Shaping a minibinder against a head decoration protein

The surface covered by this binder lay on a head decoration protein from Pseudomonadota. It was a patch of strands, loops and helical segments, where leucine, isoleucine and alanine side chains sat among polar and charged neighbours.

The target sequence: MPTVFTEGMHPGEFLVSEANGRLSRDVVTLAQTSITYQSGSVLAWATDISKWVHYAESGTHGTDTAGAINYARVDASGGDKQATVIARLAEVNGAQLSFLPGTTTNGKAAAAVDLIAAPHLIAVR

The starting binder, 65 residues long: DNHFRLSEAELEAAMRELARLFAERGIEESREELRDQAHLFHRIAVAMGVTDAEGFMRFIREALQ

Folding the sequences together gives this model.
């Protein structure tokens, strides 16, 4: 039995509103990682591997530029996973977004600026 | 600058434009859903710094290109 129990992680709880889901959502590849993608994890496109990863405020290869938000919890520790993300035309609750440990207030603000910019048009409130 | 509010006529125009653009993508929405969508697009447009109805209509068209 796991010694850690995660509660309160409902798929899409961060999502205040969205355009039609066929417009706002994509299915993408989340790269393998030991850090579980949470519902609300802020994501970035990694140009070196052509996959989505956790947004990292000091990241390289484009990973310091937020571009999507993970919809439902995904454990990718065993390898890449396909997942639904909010990619455009939505409003999200900033308090319910997840960031890597150590992300600063400035890093979170930068992600919000990235998310509202075209072509994403995701408003963080 | 200050965000703008939608008049009833501007809301109706936005709903018609959204219905047209959604239909191009095979998406049908009820009138009530289109109203909710128009308000959502308006809130996003304001966050992007759009200040008037002409800018809002351009925003809608560009967002769905």
């Amino acid at each position: 039995m796991p010694t850690v129990f995660t509660e309160g992680m409902h798929p899409g709880e961060f999502l205040v509103s969205e355009a039609n889901g066929r417009l706002s959502r994509d299915v993408v590849t989340l790269a393998q990682t030991s850090i579980t993608y949470q519902s609300g994890s802020v994501l970035a496109w990694a140009t070196d591997i052509s996959k989505w990863v956790h947004y990292a405020e000091s990241g390289t290869h484009g990973t310091d530029t937020a571009g999507a938000i993970n919809y439902a919890r995904v454990d990718a520790s065993g390898g890449d996973k396909q997942a639904t993300v909010i990619a455009r035309l939505a409003e999200v609750n900033g308090a319910q977004l997840s960031f890597l440990p150590g992300t600063t207030t400035n890093g979170k603000a930068a992600a919000a600026v990235d998310l509202i910019a075209a072509p994403h048009l995701i408003a963080v409130r | 600058d200050n965000h703008f509010r939608l008049s009833e006529a501007e809301l109706e125009a936005a709903m018609r434009e959204l219905a047209r653009l959604f239909a191009e993508r095979g998406i049908e929405e009820s009138r009530e859903e289109l109203r909710d969508q128009a308000h959502l697009f308006h809130r996003i447009a304001v966050a992007m710094g759009v200040t008037d109805a002409e800018g809002f209509m351009r925003f809608i068209r560009e967002a769905l290109q």

All structures and outcomes here were computed, so they are plausible predictions that no experiment has checked.

At the start, the binder's second helix lay across target Ala19, Leu89, Ile116 and Leu121, and its Arg43 formed a salt bridge with target Glu91. The first helix and following loop covered target Asn20, Arg22 and Leu23, while the third helix reached target Leu23 and Leu121.

Trial 1. In terms of binding the target, changing arginine 16 to glutamate, alanine 23 to arginine and glutamine 37 to glutamate was predicted to make the binder superior to the starting design. The first two positions, in helix 1, made no lasting target contact, and residue 37 rested on target Ala19 both before and after. The contacts did not explain the gain. All three replacements entered the running best.

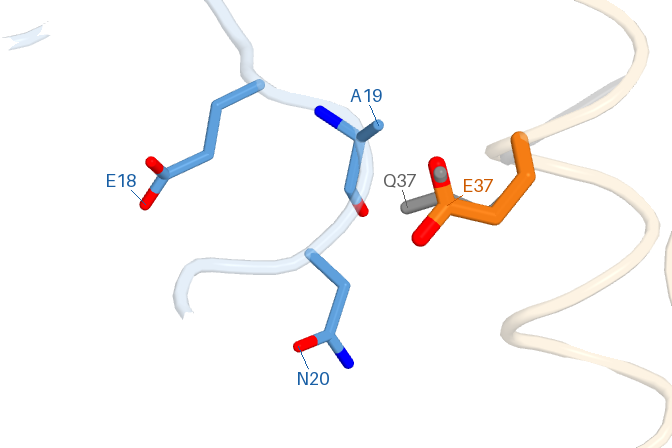
Glutamine 37 to glutamate near target Glu18, Ala19 and Asn20, with the old side chain gray, the new one orange and target residues blue. These views use one predicted model apiece and draw its polar contacts as dashes; the discussion ignores those that don't recur across predictions.

Trial 2. After replacements of phenylalanine 22 to tyrosine and glutamate 29 to lysine, predicted binding deteriorated sharply. Binder Phe22 had leaned on target Leu23, and Glu29 had hydrogen-bonded to target Asn20. The variant could not be placed reliably, so a hydroxyl at a nonpolar contact and a reversed loop charge were only possible causes.

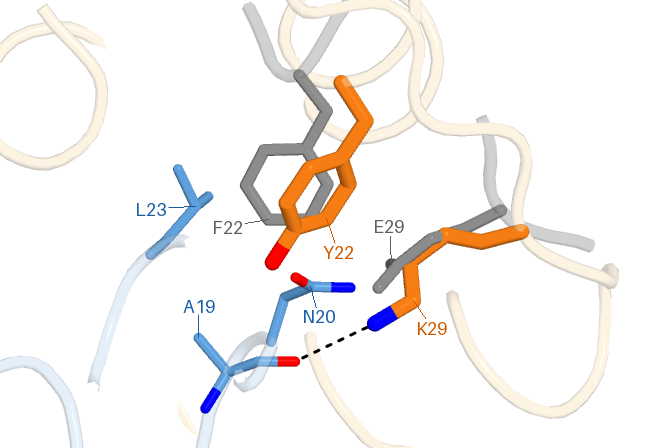
Phenylalanine 22 to tyrosine and glutamate 29 to lysine near target Ala19, Asn20 and Leu23.

Trial 3. Given glutamate 37 to leucine and isoleucine 44 to glycine, modelled binding dropped steeply, and no dependable bound arrangement emerged. Binder Ile44 had covered target Leu89 and Leu121. Glycine removed that side chain and may also have loosened helix 2, although its effect could not be separated from that of Leu37.

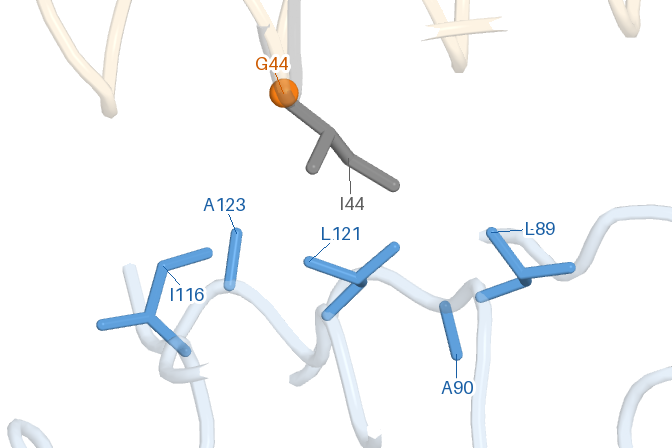
Isoleucine 44 to glycine, overlaid on the earlier pose, near target Leu89, Ala90 and Leu121.

Trial 4. For arginine 23 to glutamate, isoleucine 27 to leucine and glutamate 29 to phenylalanine, the direction of predicted binding was strongly downward. Binder position 23 still had no stable contact, and Leu27 kept isoleucine's partners. Phe29 lay against target Asn20 without the former hydrogen bond, and binder Gly26 lost its backbone hydrogen bond to target Arg22. The loop's polar contacts may have mattered more than added packing.

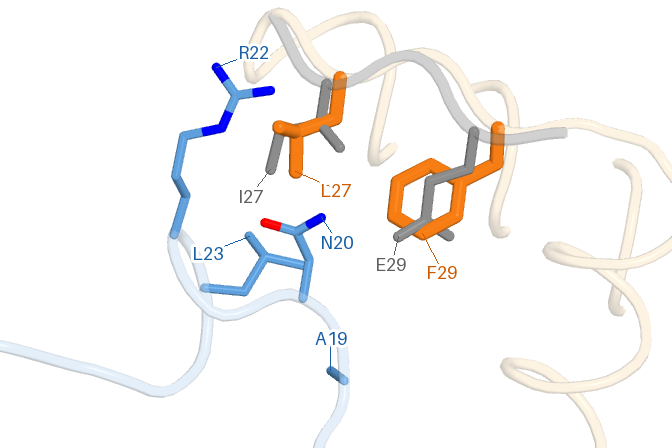
Isoleucine 27 to leucine and glutamate 29 to phenylalanine near target Asn20, Arg22 and Leu23.

Trial 5. Changing arginine 25 to histidine and methionine 48 to phenylalanine strengthened computed binding. His25 settled against target Leu23, which arginine had only grazed. Phe48 kept target Ile116 and Leu121 and added Ala117, while binder Ile44 gained target Ala90. Either ring, or both, may have covered nonpolar surface more fully. This became the running best.

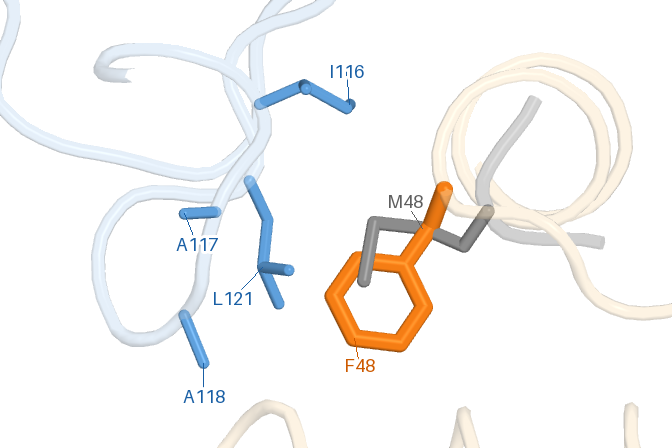
Methionine 48 to phenylalanine near target Ile116, Ala117, Ala118 and Leu121.

Trial 6. In the model, glutamate 29 to serine, leucine 40 to arginine and arginine 43 to lysine appeared to leave the binder much worse at binding. Ser29 lost the hydrogen bond to target Asn20, Arg40 kept target Ala19 but lost Ser17 and Glu18, and Lys43 made no salt bridge with target Glu91. The binder shifted, gaining some contacts at target Asn20 and Leu23, while its Ile44 left target Leu121 and its Ala47 left target Ile116. Keeping a positive charge at position 43 was not enough here.

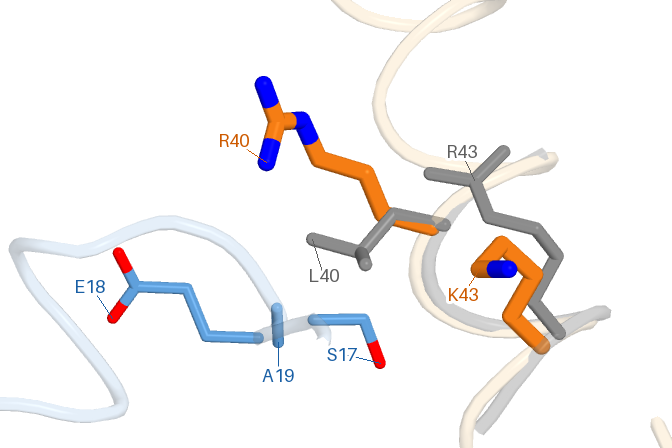
Leucine 40 to arginine and arginine 43 to lysine near target Ser17, Glu18 and Ala19, with the old binder overlaid on the new pose.

Trial 7. In terms of predicted binding, isoleucine 27 to tyrosine and glutamate 37 to aspartate made the binder far inferior to the running best. Tyr27 retained target Asn20 but lost Arg22 and Leu23, and the shorter Asp37 only brushed target Ala19. The ring may have fitted poorly, the acid may have lacked reach, or both.

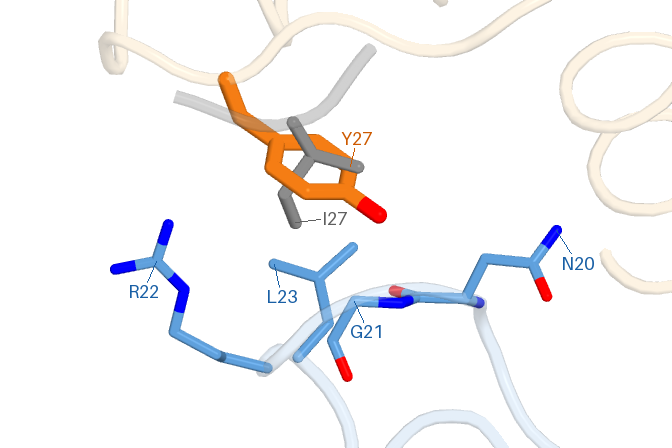
Isoleucine 27 to tyrosine near target Asn20, Gly21, Arg22 and Leu23.

Trial 8. After glutamate 37 to alanine, phenylalanine 41 to methionine and isoleucine 44 to valine, expected binding deteriorated greatly. The original side chains had together covered target Ala19, Leu89, Ala90 and Leu121. Shrinking all three probably stripped too much from the face of helix 2, but the variant's placement was too uncertain to show new contacts.

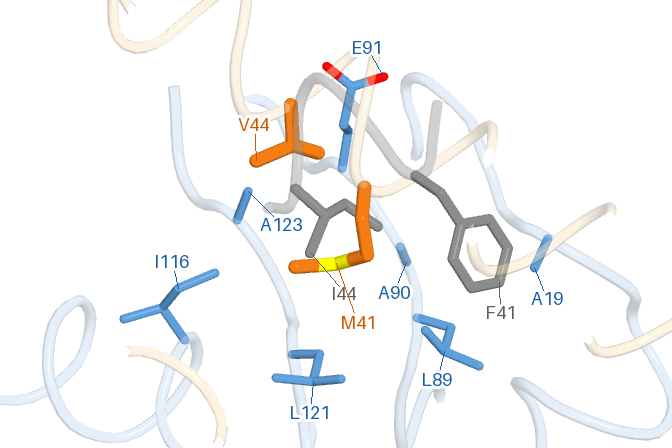
Isoleucine 44 to valine and phenylalanine 41 to methionine near target Ala19, Leu89 and Leu121.

Trial 9. Given phenylalanine 22 to isoleucine and leucine 64 to tyrosine, predicted binding dropped. Tyr64, in helix 3, pressed on target Leu23 and Leu89, and binder Glu37 gained a hydrogen bond to the backbone of target Asn20. However, Ile22 scarcely reached target Leu23, and binder Phe41 lost target Ala19. The losses apparently outweighed the gains.

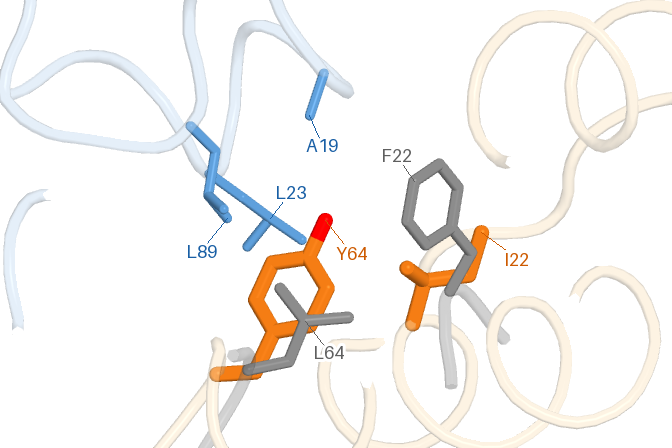
Leucine 64 to tyrosine and phenylalanine 22 to isoleucine near target Ala19, Leu23 and Leu89.

Trial 10. For glycine 26 to tryptophan, isoleucine 44 to leucine and alanine 63 to lysine, computed binding moved far downward, with no trustworthy complex. Binder Gly26 had made a backbone hydrogen bond to target Arg22, Ile44 had sat on target Leu89, Ala90 and Leu121, and Ala63 had skimmed those same leucines. Tryptophan might have distorted the loop, or lysine brought charge to nonpolar surface, but no replacement was tested alone.

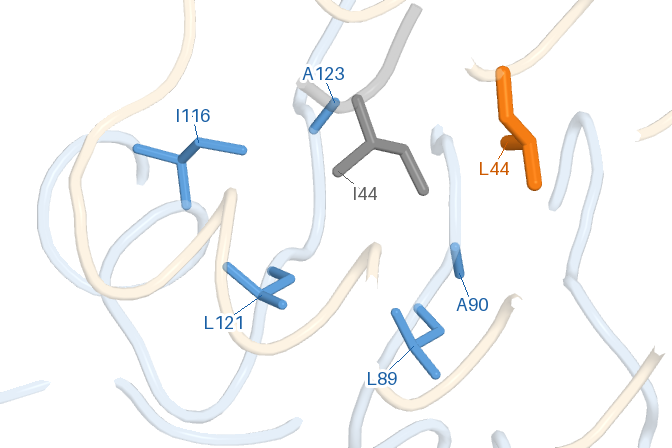
Isoleucine 44 to leucine, overlaid on the earlier pose, near target Leu89, Ala90 and Leu121.

Trial 11. Changing phenylalanine 22 to serine, glutamate 37 to leucine and leucine 64 to tyrosine greatly weakened modelled binding and left the binder's position unresolved. Small, polar serine was unlikely to replace a ring against target Leu23, though Leu37, at the position facing target Ala19, and Tyr64 may also have contributed.

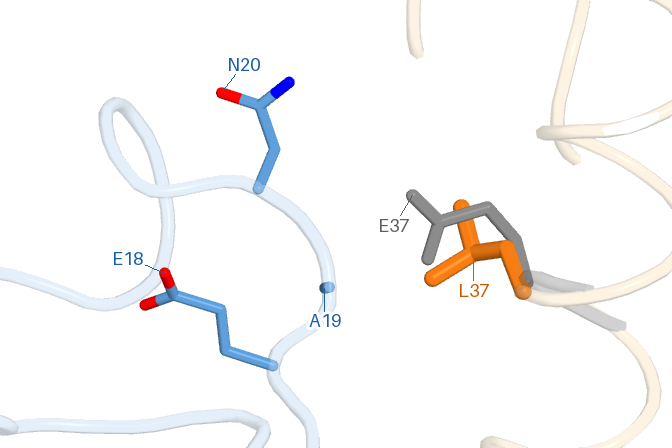
Glutamate 37 to leucine, overlaid on the earlier pose, near target Glu18, Ala19 and Asn20.

Trial 12. In the model, glutamate 37 to glutamine and phenylalanine 48 to arginine appeared to leave the binder worse at binding. Gln37 added hydrogen bonds to the backbone of target Glu18 and Ala19. Arg48 kept the ring's partners and bonded to the backbone of target Ile116. Polar groups must shed water to form such bonds, and these may not have repaid that cost.

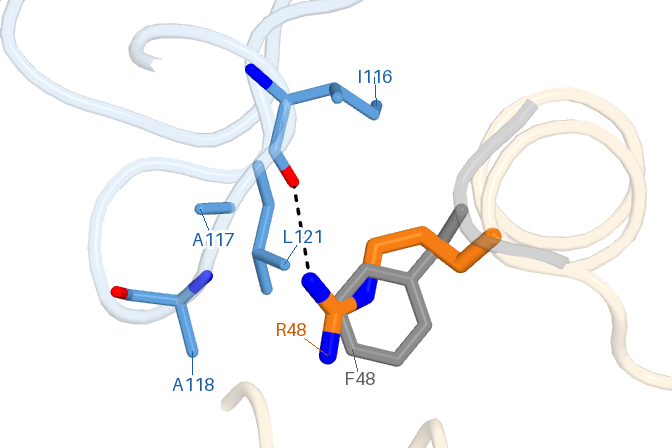
Phenylalanine 48 to arginine near target Ile116, Ala117, Ala118 and Leu121.

Trial 13. In terms of binding, asparagine 2 to histidine and isoleucine 44 to leucine were predicted to make the binder superior to the running best. Position 2 made no persistent contact. Leu44 kept target Leu89 but gave up Ala90 and Leu121, while binder Leu40 exchanged target Ser17 for Glu91. These contacts offered no clear explanation, but the result suggested that Leu44 alone had not caused the decline in trial 10. Both replacements were carried forward.

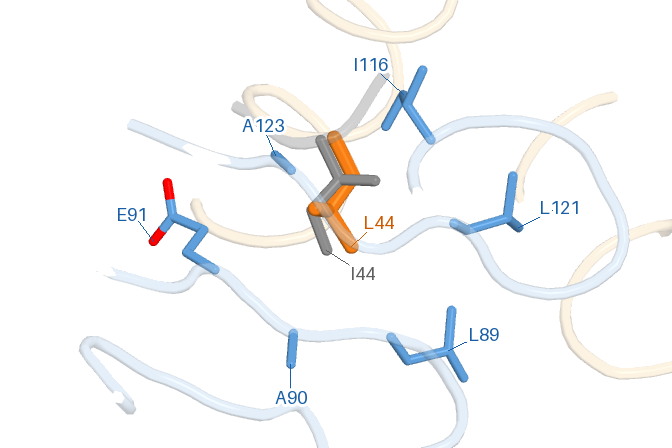
Isoleucine 44 to leucine near target Leu89, Ala90, Glu91 and Leu121.

Trial 14. After phenylalanine 41 to leucine and leucine 44 to isoleucine, computed binding deteriorated. Ile44 recovered target Ala90 and Leu121, but Leu41 lost target Ala19 and hardly met Leu89. The ring had probably spanned those two residues better, although undoing the recent change at position 44 could also have mattered.

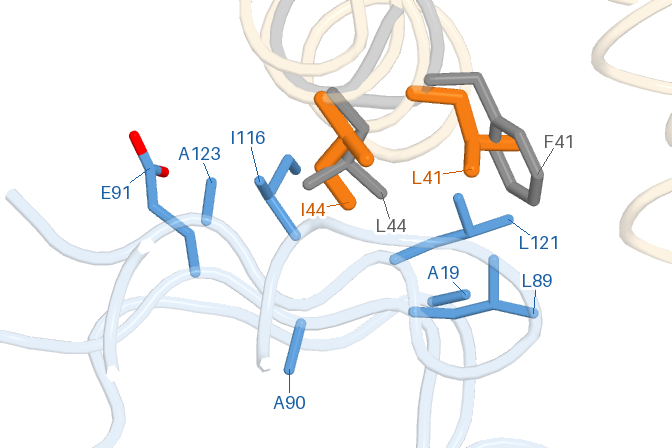
Leucine 44 to isoleucine and phenylalanine 41 to leucine near target Ala19, Leu89 and Leu121.

Trial 15. Given phenylalanine 22 to histidine, glutamate 29 to isoleucine and leucine 44 to alanine, expected binding dropped sharply, and no reliable complex was found. Binder Glu29 had by then been only in marginal contact. Plausibly, the more polar His22 and the smaller Ala44 gave up hydrophobic packing on target Leu23 and Leu89, respectively.

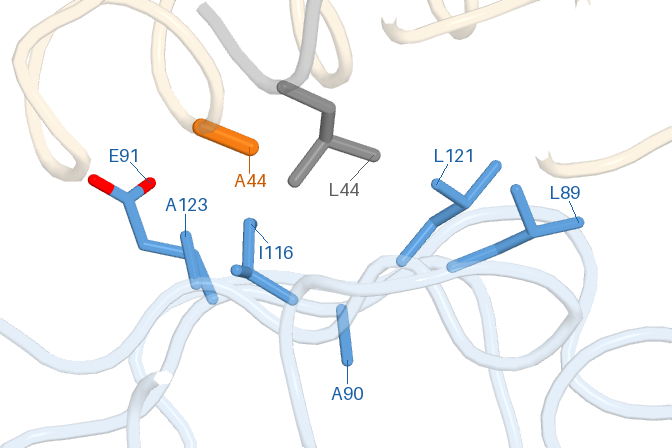
Leucine 44 to alanine near target Leu89, Ala90 and Leu121.

Trial 16. For glutamate 37 to glutamine, leucine 44 to methionine and leucine 64 to valine, the direction of predicted binding was downward. Gln37 traded packing on target Ala19 for a hydrogen bond to the backbone of target Glu18. Met44 added target Ala90, and Val64 remained peripheral. Binder Leu40 gained target Ser17 but lost Ala19 and Glu91, so poorer coverage of target Ala19 was one possible cause.

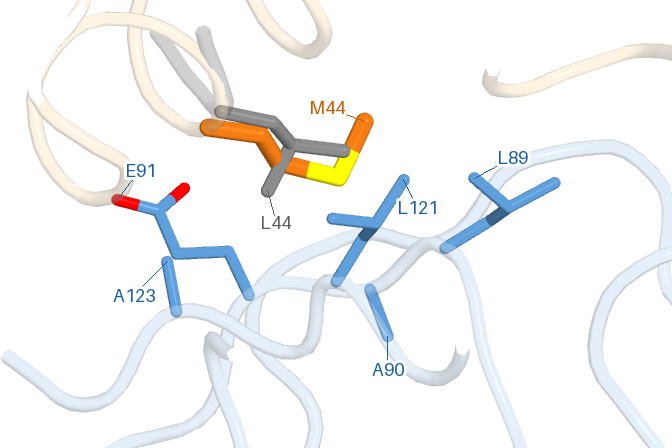
Leucine 44 to methionine near target Leu89, Ala90 and Glu91.

Trial 17. Changing leucine 44 to phenylalanine and phenylalanine 48 to leucine severely weakened modelled binding. Phe44 reached target Leu89, Ala90, Leu121 and Ala123, but Leu48 held only target Ile116, and binder Phe41 lost target Ala19. Moving the ring one helical turn apparently cost more at neighbouring sites than it gained.

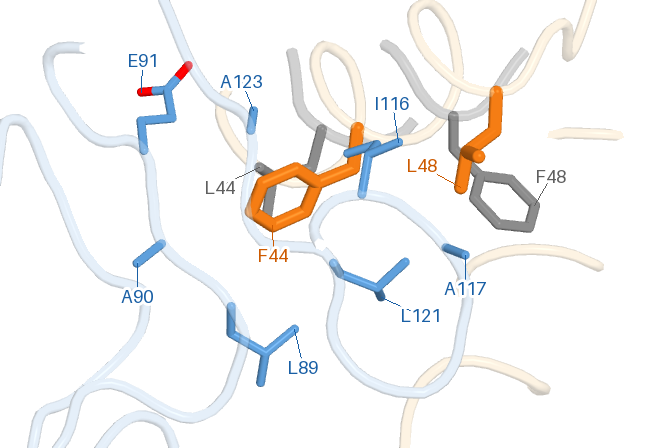
Leucine 44 to phenylalanine and phenylalanine 48 to leucine near target Leu89, Ile116, Leu121 and Ala123.

Trial 18. In the model, phenylalanine 48 to tryptophan, phenylalanine 59 to valine and alanine 63 to methionine appeared to leave the binder worse at binding. Trp48 kept the same partners, and Met63 engaged target Leu89, Pro119 and Leu121. Yet Val59 nearly lost target Leu121, and binder Phe41 left target Ala19. The added bulk may not have made up for the missing ring in helix 3.

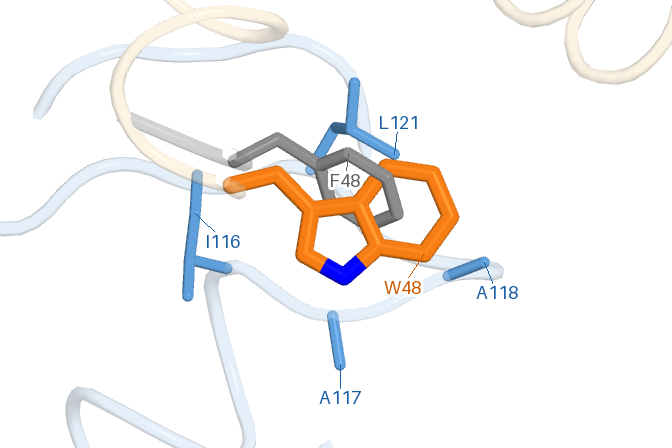
Phenylalanine 48 to tryptophan near target Ile116, Ala117, Ala118 and Leu121.

The best design overall came from trial 13 and combined the replacements of trials 1, 5 and 13. It was predicted to bind far better than the start, with a confidently modelled interface.

Its sequence: DHHFRLSEAELEAAMEELARLFREHGIEESREELRDEAHLFHRLAVAFGVTDAEGFMRFIREALQ

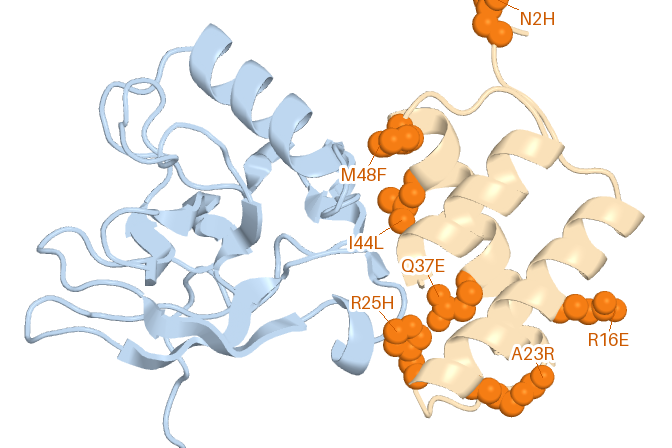
The final complex, with the target pale blue, the binder pale orange and side chains that differ from the start as orange spheres.

For this target, the predictions favored a largely hydrophobic face on binder helix 2. That meant leucine at 40 over target Glu18, Ala19 and Glu91, phenylalanine at 41 across target Ala19 and Leu89, leucine at 44 on target Leu89, and phenylalanine at 48 over target Ile116, Ala117, Ala118 and Leu121. Beside these, binder Glu37 lay on target Ala19, and binder Arg43 paired with target Glu91. Elsewhere they favored rings at binder positions 22 and 25 against target Leu23, a Gly26 and Ile27 loop against target Arg22, and binder Phe59 on target Leu121.

They disfavored designs that shrank the aromatic side chains, made position 22 more polar, put large rings in the loop, or placed arginine at 40 or 48. Because replacements always came in groups, each of these preferences remained an inference. Extra contacts or hydrogen bonds did not by themselves improve predicted binding, especially when packing on target Ala19 or Leu23 was lost in exchange.